The target is a dehydrogenase from Lactobacillales: MMKKKVVLITGGTSGVGLAIAKSFAEIPTEIVLVGRNRARAIAAVQEIQSLSPSSDVSYLLGDLADPTENKRLATTFMTTHSRLDILFNSAGNIPKTASNNIALNLQSHYWLTHNLASTLEKSDDPRVFIITGMPLAIQLGPVYEHQFNLVDRGLWLLTHKTLLVTILAHELKSWHIKVNALFPGGVQSDLLPWTKNLGNTEVAIASKLATQSRYQTITGQFFDDKGNLVRLNNRKYGLKRAKSVLKRYLPLKTDLN

The starting design is a 63-residue minibinder: MRERKERAIEAARRELPEGDVRILERLFEAASDEDLRILLNADEINVDALLAYIFSFPVEGDD

Structure prediction before any mutation:
């Protein structure tokens, strides 16, 4: 009998993260949702559990933008789980400030992935995803270096998260942990009536990327919302650029070159 | 499709600085028909929804 996959989804109590959790409805799994609001987390667990009666659904609370809380949440997870198979880094907020954008929307994913690396290593097939944005917005223009306004902060974030995928894939390769970007596509939400024309209440490709064997060896890549690989410019998003740019924000593993 | 792009840019200009609007114009000019259909609606352009799709941002009230 195959063991249930253990899935951790940050930002999993609403929005894209909740939609990712819904993609596992037909796959018996152990699903842990991370959020900051207890009532919203309880409601999310109840919703996912009702959609997935063969799964075990639970939550953890924490502010992943605080590095002490990020570590504490990982430690708490490890007290109840000896293995992590799948990590979705989908936590984030609208980047109202540059400092919050850096901490929550970029650094938190790096910290948490490393804080859980030993637990990911226990999996036969560990897979990590960084939730990004529209491929065209990532392909156009430079790696943005300024955060003057909302759109600047958004473009800064998309390009830096893409570099983050490159850096994590490199740093975790010897551990056989695969790290890829995922564009979730449009997610219909009751909070956004305008999105009624968007195709899905779930990120259907997420569970497929996480569980299907044809994706098992792919790392350092970018998947669109249909599971297709997105071609990225190596000068813009390769390892040399990722190290040069991200050393300002992240404690990179310098002995890995 | 041109008319929808123009309406979206006009809506963006009311809420965003011109530098940001110019970036959206470049994105709209390069986007596929499918992407534009998703980004642009028939009735009212909601700039927050547009940005939420492009950047995969959570909406107000999310974590």
């Amino acid at each position: 009998m195959m063991k249930k996959k253990v899935v951790l989804i940050t930002g999993g109590t609403s929005g894209v993260g909740l939609a990712i959790a819904k993609s596992f409805a037909e796959i018996p799994t152990e699903i842990v949702l991370v959020g900051r609001n207890r009532a919203r987390a309880i409601a999310a667990v109840q919703e996912i559990q009702s959609l997935s009666p063969s799964s075990d659904v639970s939550y953890l609370l924490g502010d992943l933008a605080d590095p002490t809380e990020n570590k504490r949440l990982a430690t708490t997870f490890m007290t109840t789980h000896s293995r992590l198979d799948i990590l979705f880094n989908s936590a984030g907020n609208i980047p109202k400030t540059a400092s919050n954008n850096i901490a929550l929307n970029l650094q938190s994913h790096y910290w948490l992935t490393h804080n859980l690396a030993s637990t990911l290593e226990k999996s036969d097939d560990p897979r990590v995803f960084i939730i990004t944005g529209m491929p065209l917005a990532i392909q156009l223009g430079p790696v943005y270096e300024h955060q003057f306004n909302l759109v600047d902060r958004g473009l800064w974030l998309l390009t830096h998260k893409t570099l983050l995928v490159t850096i994590l894939a490199h740093e975790l390769k010897s551990w056989h942990i695969k790290v890829n970007a995922l564009f979730p596509g449009g997610v219909q939400s009751d909070l956004l009536p305008w999105t009624k024309n968007l195709g899905n209440t779930e990120v259907a490709i997420a569970s497929k990327l996480a569980t299907q064997s044809r994706y098992q060896t792919i790392t350092g890549q970018f998947f669109d919302d249909k599971g297709n690989l997105v071609r990225l410019n190596n000068r813009k998003y390769g390892l040399k650029r990722a190290k040069s740019v991200l050393k300002r924000y992240l404690p990179l593993k310098t002995d890995l070159n | 499709m041109r008319e929808r792009k123009e309406r979206a840019i006009e809506a963006a200009r009311r809420e965003l600085p011109e530098g940001d609007v110019r970036i959206l114009e470049r994105l709209f000019e390069a986007a596929s028909d499918e992407d534009l259909r998703i980004l642009l609606n028939a009735d009212e352009i909601n700039v927050d929804a547009l940005l939420a799709y492009i950047f995969s941002f959570p909406v107000e009230g999310d974590d």

The binder's helices rest on a largely hydrophobic surface that includes target residues M134, L136, V151 and L155. Its tail runs past the target's I94 and P95 toward a more polar area around target S14, R36 and R40. All structures and outcomes here are computed rather than measured, so each verdict on binding is a prediction drawn from a modelled interface.

Round 1. What happens with D48P in the binder's fourth helix and F57W in its tail?

Prediction: The pair is predicted to strengthen binding and enters the working design. W57 keeps the phenylalanine's contacts with target I94, P95 and L150, though not G154, and its larger ring may cover this patch better. Position 48 has no lasting contact before or after. Elsewhere, binder P17 meets target N149, and binder D20 trades a hydrogen bond to N149 for one to the backbone of L150. Either mutation could be responsible.

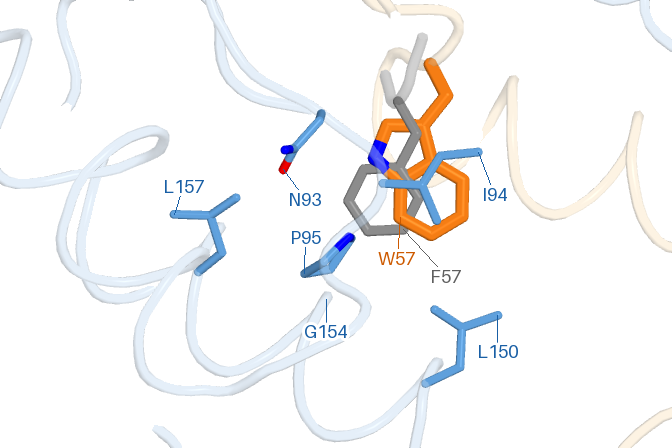
F57W beside target I94, P95 and L150, with the old side chain gray, the new one orange and target residues blue. In every panel, a dashed line is a polar contact in that particular model; the discussion ignores those that don't recur across predictions.

Round 2. How do D20W, I54T and W57V fare together?

Prediction: This variant is far less likely to bind, by the model, and cannot be placed reliably. In the working design, D20 in the second helix hydrogen-bonds to the backbone of target L150, V151 and D152, a role tryptophan is poorly suited to. The other mutations reduce the hydrophobic surface facing target M134 and I94, so there are several suspects.

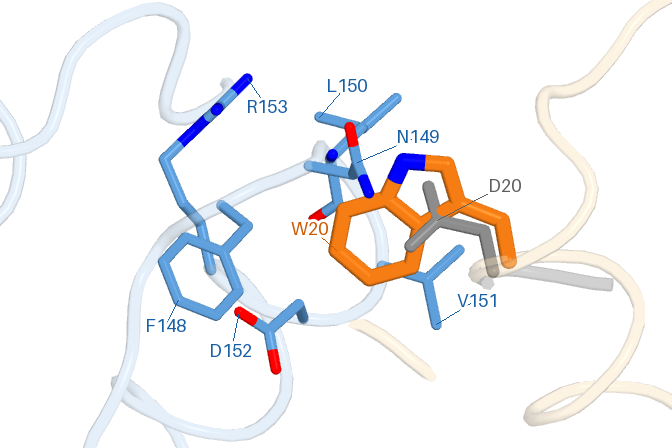
D20W overlaid on the earlier pose, near target N149, L150, V151 and D152.

Round 3. What does D20A do by itself?

Prediction: It is predicted to weaken binding. Alanine still touches target V151, but the hydrogen bonds to the target backbone disappear, as does the contact between binder A30 and target L140. A carboxylate is a good partner for backbone NH groups, which probably explains why aspartate suits this spot despite the acidic target D152 nearby.

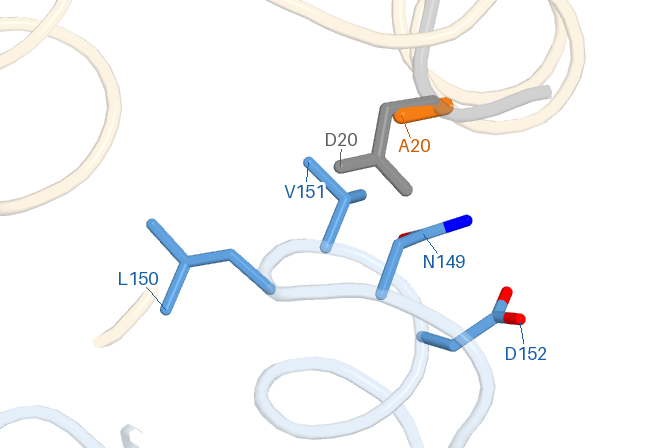
D20A with target N149, L150, V151 and D152.

Round 4. What about Y53F in the fourth helix, with E60D and G61N in the tail?

Prediction: The variant is predicted to bind more weakly. F53 stays against target F183, G185 and G186 but exchanges M134 for W194. D60 settles against target S14, while N61 loses the backbone hydrogen bond that glycine makes to target R40. A salt bridge from binder E34 to target K226 also goes. The losses may outweigh the gains, though no single mutation can be blamed.

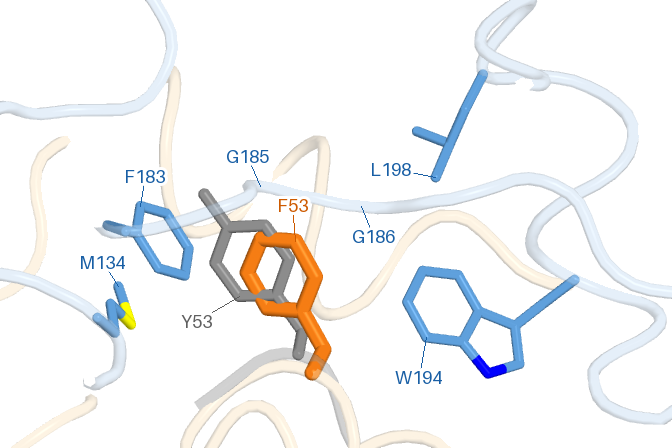
Y53F among target M134, F183, G185, G186 and W194.

Round 5. How does the design respond to A30M in the second helix and S56H in the tail?

Prediction: Much weaker binding is predicted. M30 reaches target L136 as well as L140, and H56 adds contacts with target V16 and I131. However, the serine's hydrogen bond to the backbone of target T132 is lost, along with binder D20's bonds to L150 and V151. The added bulk may shift the binder enough to disrupt these polar contacts.

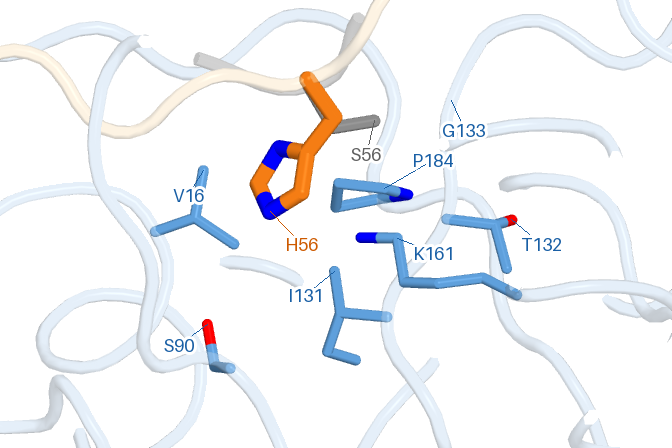
S56H near target V16, I131, T132 and P184.

Round 6. What is the effect of I54V, in the fourth helix?

Prediction: The design is predicted to bind far more weakly. Local contacts do not explain this, since valine keeps both the packing and the backbone hydrogen bond with target M134. Farther away, binder P17 leaves target N149, and binder D20 loses its bonds to L150 and D152. Perhaps isoleucine's extra carbon helps seat the whole binder.

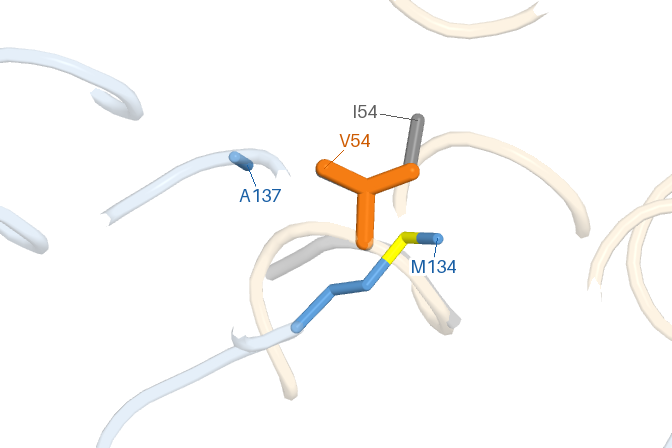
I54V next to target M134 and A137.

Round 7. What if Y53F is combined with F55Y and P58I?

Prediction: By the model, binding becomes much less likely, and no dependable arrangement emerges. In the working design, F55 lies among target V151, G154, L155 and L158, where burying a tyrosine hydroxyl could be costly. P58 has no persistent contact there but may stiffen the tail. These possibilities cannot be separated from the effect of Y53F.

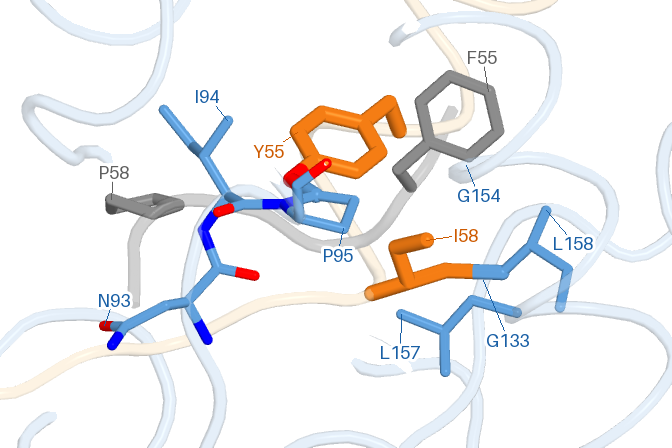
F55Y and P58I with target N93, I94, P95, G154 and L158.

Round 8. Where do the tail mutations W57I, P58I and G61E lead?

Prediction: They are predicted to weaken binding sharply, leaving the binder's position uncertain. They remove the ring that lies against target I94, P95 and L150, the rigid proline beside it, and the flexible glycine whose backbone bonds to target R40. Both the packing and the shape of the tail may suffer.

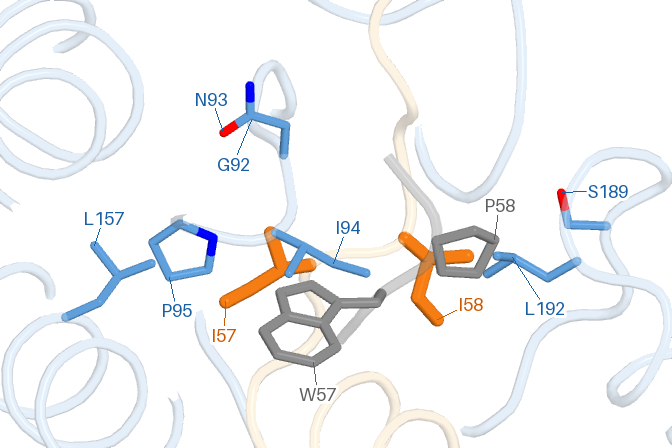
W57I and P58I near target G92, N93, I94 and P95.

Round 9. What comes of E60F, also in the tail?

Prediction: This design is predicted to bind more weakly. Glutamate only grazes target S14, whereas F60 bonds to it through the backbone and rests against target S189. Binder D63 also gains a hydrogen bond to target T13. Meanwhile, binder D20 switches a bond from target L150 back to N149, and binder A30 leaves target L140. These mixed changes give no clear explanation.

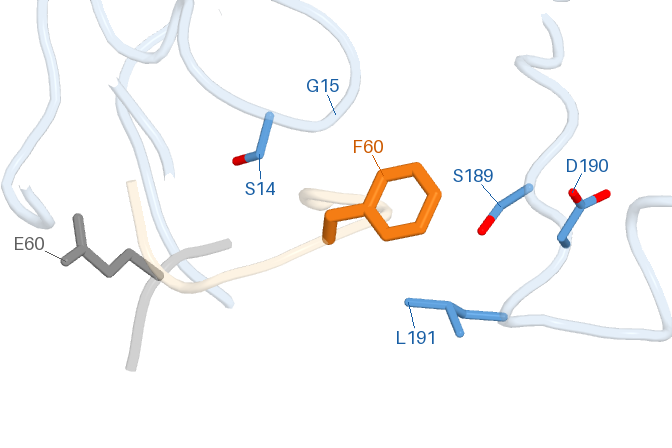
E60F near target S14 and S189, with the old binder overlaid on the new pose.

Round 10. How do A31L, in the loop after the second helix, and V59I, in the tail, affect the design?

Prediction: Together they are predicted to weaken binding greatly. Both turn glancing contacts into fuller ones, L31 with target M134 and I59 with target L191 and L192. Yet binder P17 separates from target N149, and binder D20 loses its bonds to L150 and V151. The new packing may come at the expense of the fit there.

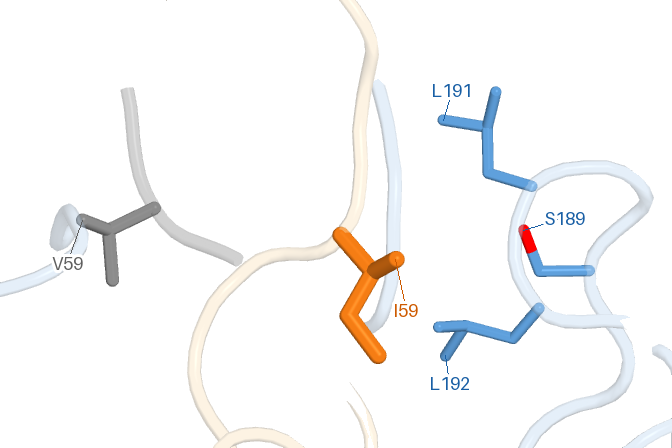
V59I near target S189, L191 and L192, with the old binder overlaid on the new pose.

Round 11. What happens when A31E accompanies L51R?

Prediction: The model makes this variant far less likely to bind and finds no trustworthy placement for it. L51, in the fourth helix, normally leans on target V151, and A31 sits at the edge of target L136. Charged side chains are plausibly a poor match for these nonpolar neighbors, because they must shed water to fit.

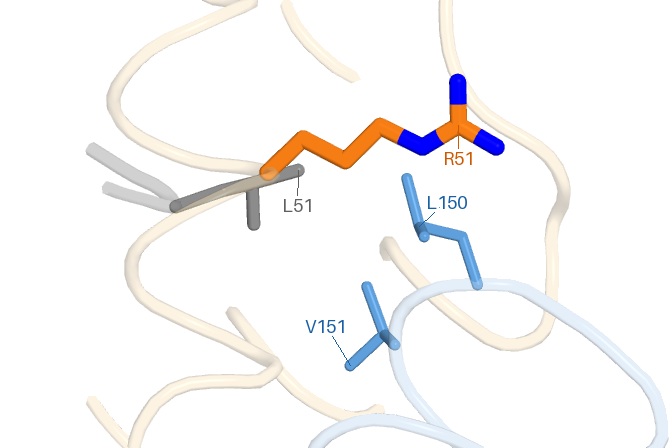
L51R overlaid on the earlier pose, beside target L150 and V151.

Round 12. What does N41P do in the loop between the third and fourth helices?

Prediction: The variant is predicted to bind more tightly and becomes the working design. Neither residue has a sustained contact with the target, so the interface offers no direct explanation. Proline restricts the backbone and may favor a loop shape that positions the neighboring helices for binding.

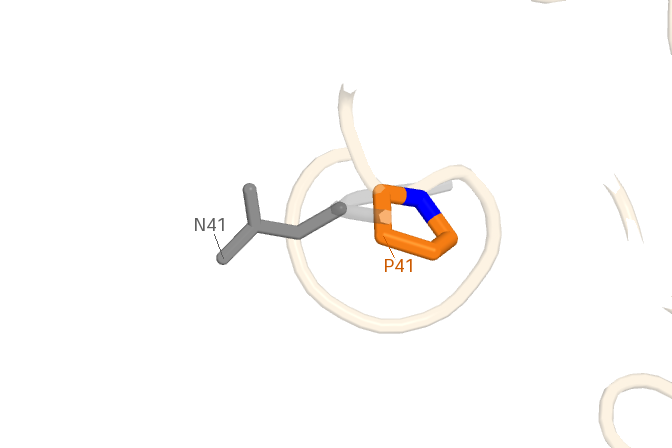
N41P, with no target residue close enough to be drawn.

Round 13. How does the design fare with D33E, D35E and I38A in its third helix?

Prediction: These mutations are predicted to strengthen binding, and all are carried forward. The longer E35 keeps its contact with target M134 and also reaches L136, plausibly through the carbon portion of its side chain. Positions 33 and 38 form no regular contacts either way. A close approach of like charges between binder D20 and target D152 disappears, as does binder A30's contact with target L140. The credit belongs to the set.

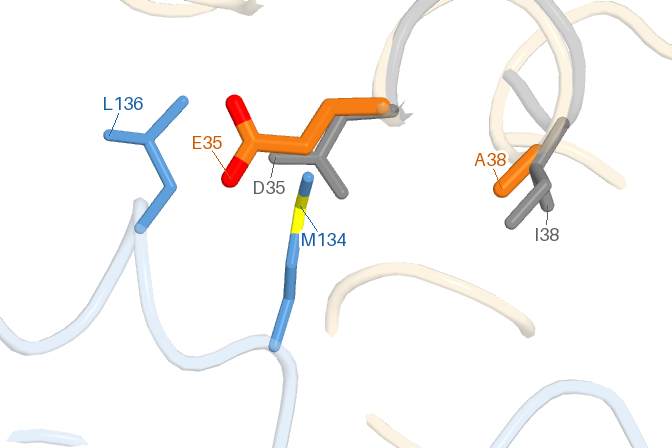
D35E and I38A with target M134 and L136.

Round 14. What about the loop mutations A31Y and D62M?

Prediction: The result is predicted to bind much more weakly. Y31 lies against target M134 and L136, while binder L27 loses L136 and binder E35 loses M134, suggesting that tyrosine displaces its neighbors. M62 finds no stable partner and gives up a negative charge that sits loosely near target R36 and R40.

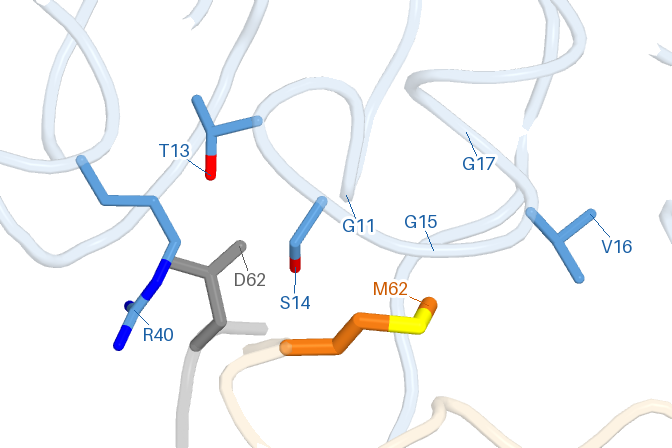
D62M near target T13, S14 and R40.

Round 15. What follows from R26V, F55W and S56E?

Prediction: Binding is far less likely, by the model, with no reliable bound structure. Binder R26 only brushes target L140, so the other positions offer more obvious explanations. Tryptophan may be too large for F55's place beside target L155 and L158, and glutamate may not fit where serine bonds to target T132. Neither idea is tested alone.

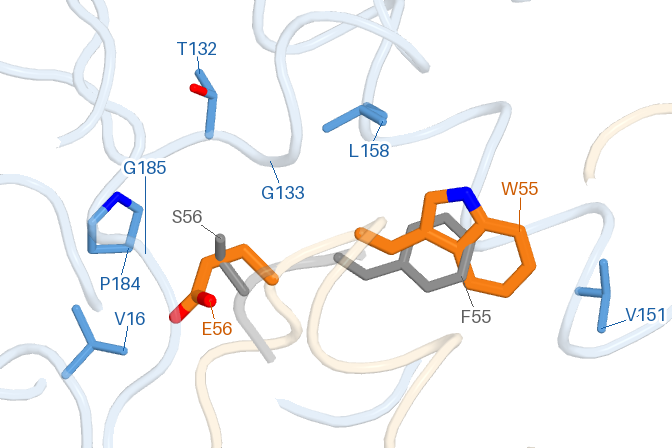
F55W and S56E among target T132, V151, L158 and P184.

Round 16. What does A31L do on its own?

Prediction: It is predicted to weaken binding substantially. Leucine again reaches target M134, and binder A49 and V59 pick up target W194 and L192, respectively. But binder P17 and D20 both lose target N149, and D20 loses its bond to L150. The resemblance to round 10 suggests that bulk at position 31 can disturb another part of the interface.

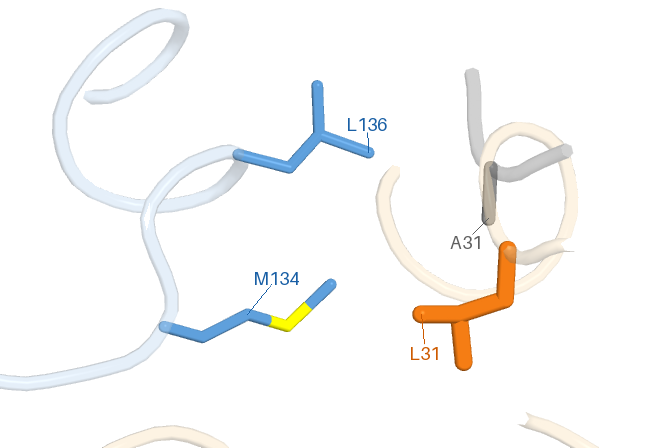
A31L beside target M134 and L136.

Round 17. How does P17L, in the loop before the second helix, turn out?

Prediction: The variant is much less likely to bind, by the model, and its placement is unresolved. Proline rests against target N149 and may also shape the loop that presents binder D20 to the target. Leucine is hydrophobic too, but cannot constrain the backbone in the same way.

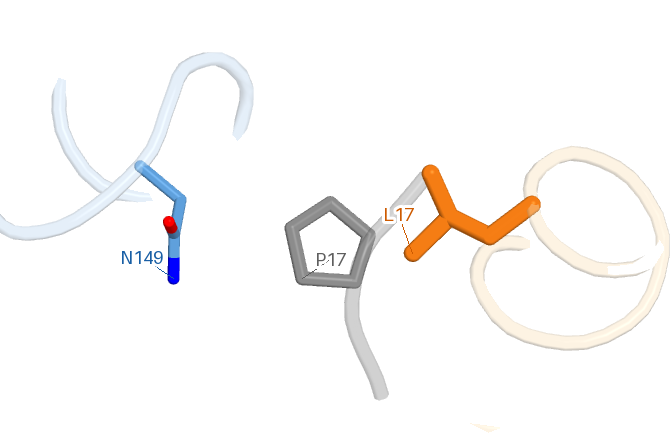
P17L overlaid on the earlier pose, beside target N149.

The best design is the working design from round 13, which carries D33E, D35E, I38A, N41P, D48P and F57W. Its interface is modelled with confidence, and it is predicted to bind far more tightly than the starting design.

Final sequence: MRERKERAIEAARRELPEGDVRILERLFEAASEEELRALLPADEINVPALLAYIFSWPVEGDD

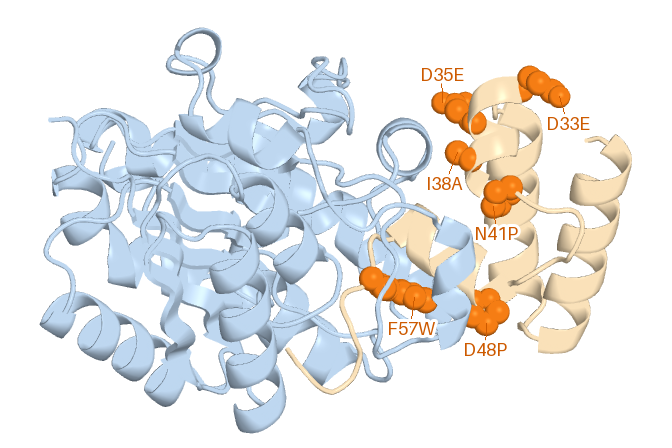
The final complex, with the target pale blue, the binder pale orange and side chains that differ from the start shown as orange spheres.

For this target, the predictions favor hydrophobic packing held in place by well-positioned hydrogen bonds. Binder L27, E35, L39, Y53 and I54 surround target M134, with isoleucine strongly preferred to valine at 54. Binder I23, L51 and F55 supply nonpolar side chains around target V151, and a large aromatic at 57 covers target I94, P95 and L150. On the polar side, the favored design has aspartate at 20, bonding to the backbone of target L150 through D152, and a small serine at 56, bonding to target T132. Prolines at binder positions 17 and 41 are also preferred, probably for the loop shapes they support.

The predictions argue for keeping binder position 31 small, since every variant with a larger residue there fares much worse, although only leucine is tested alone. Combined mutations also suggest caution with charge at 51, larger side chains at 55 and 56, and loss of the ring at 57. Above all, the predictions discourage adding packing at the cost of binder D20's hydrogen bonds to the target backbone.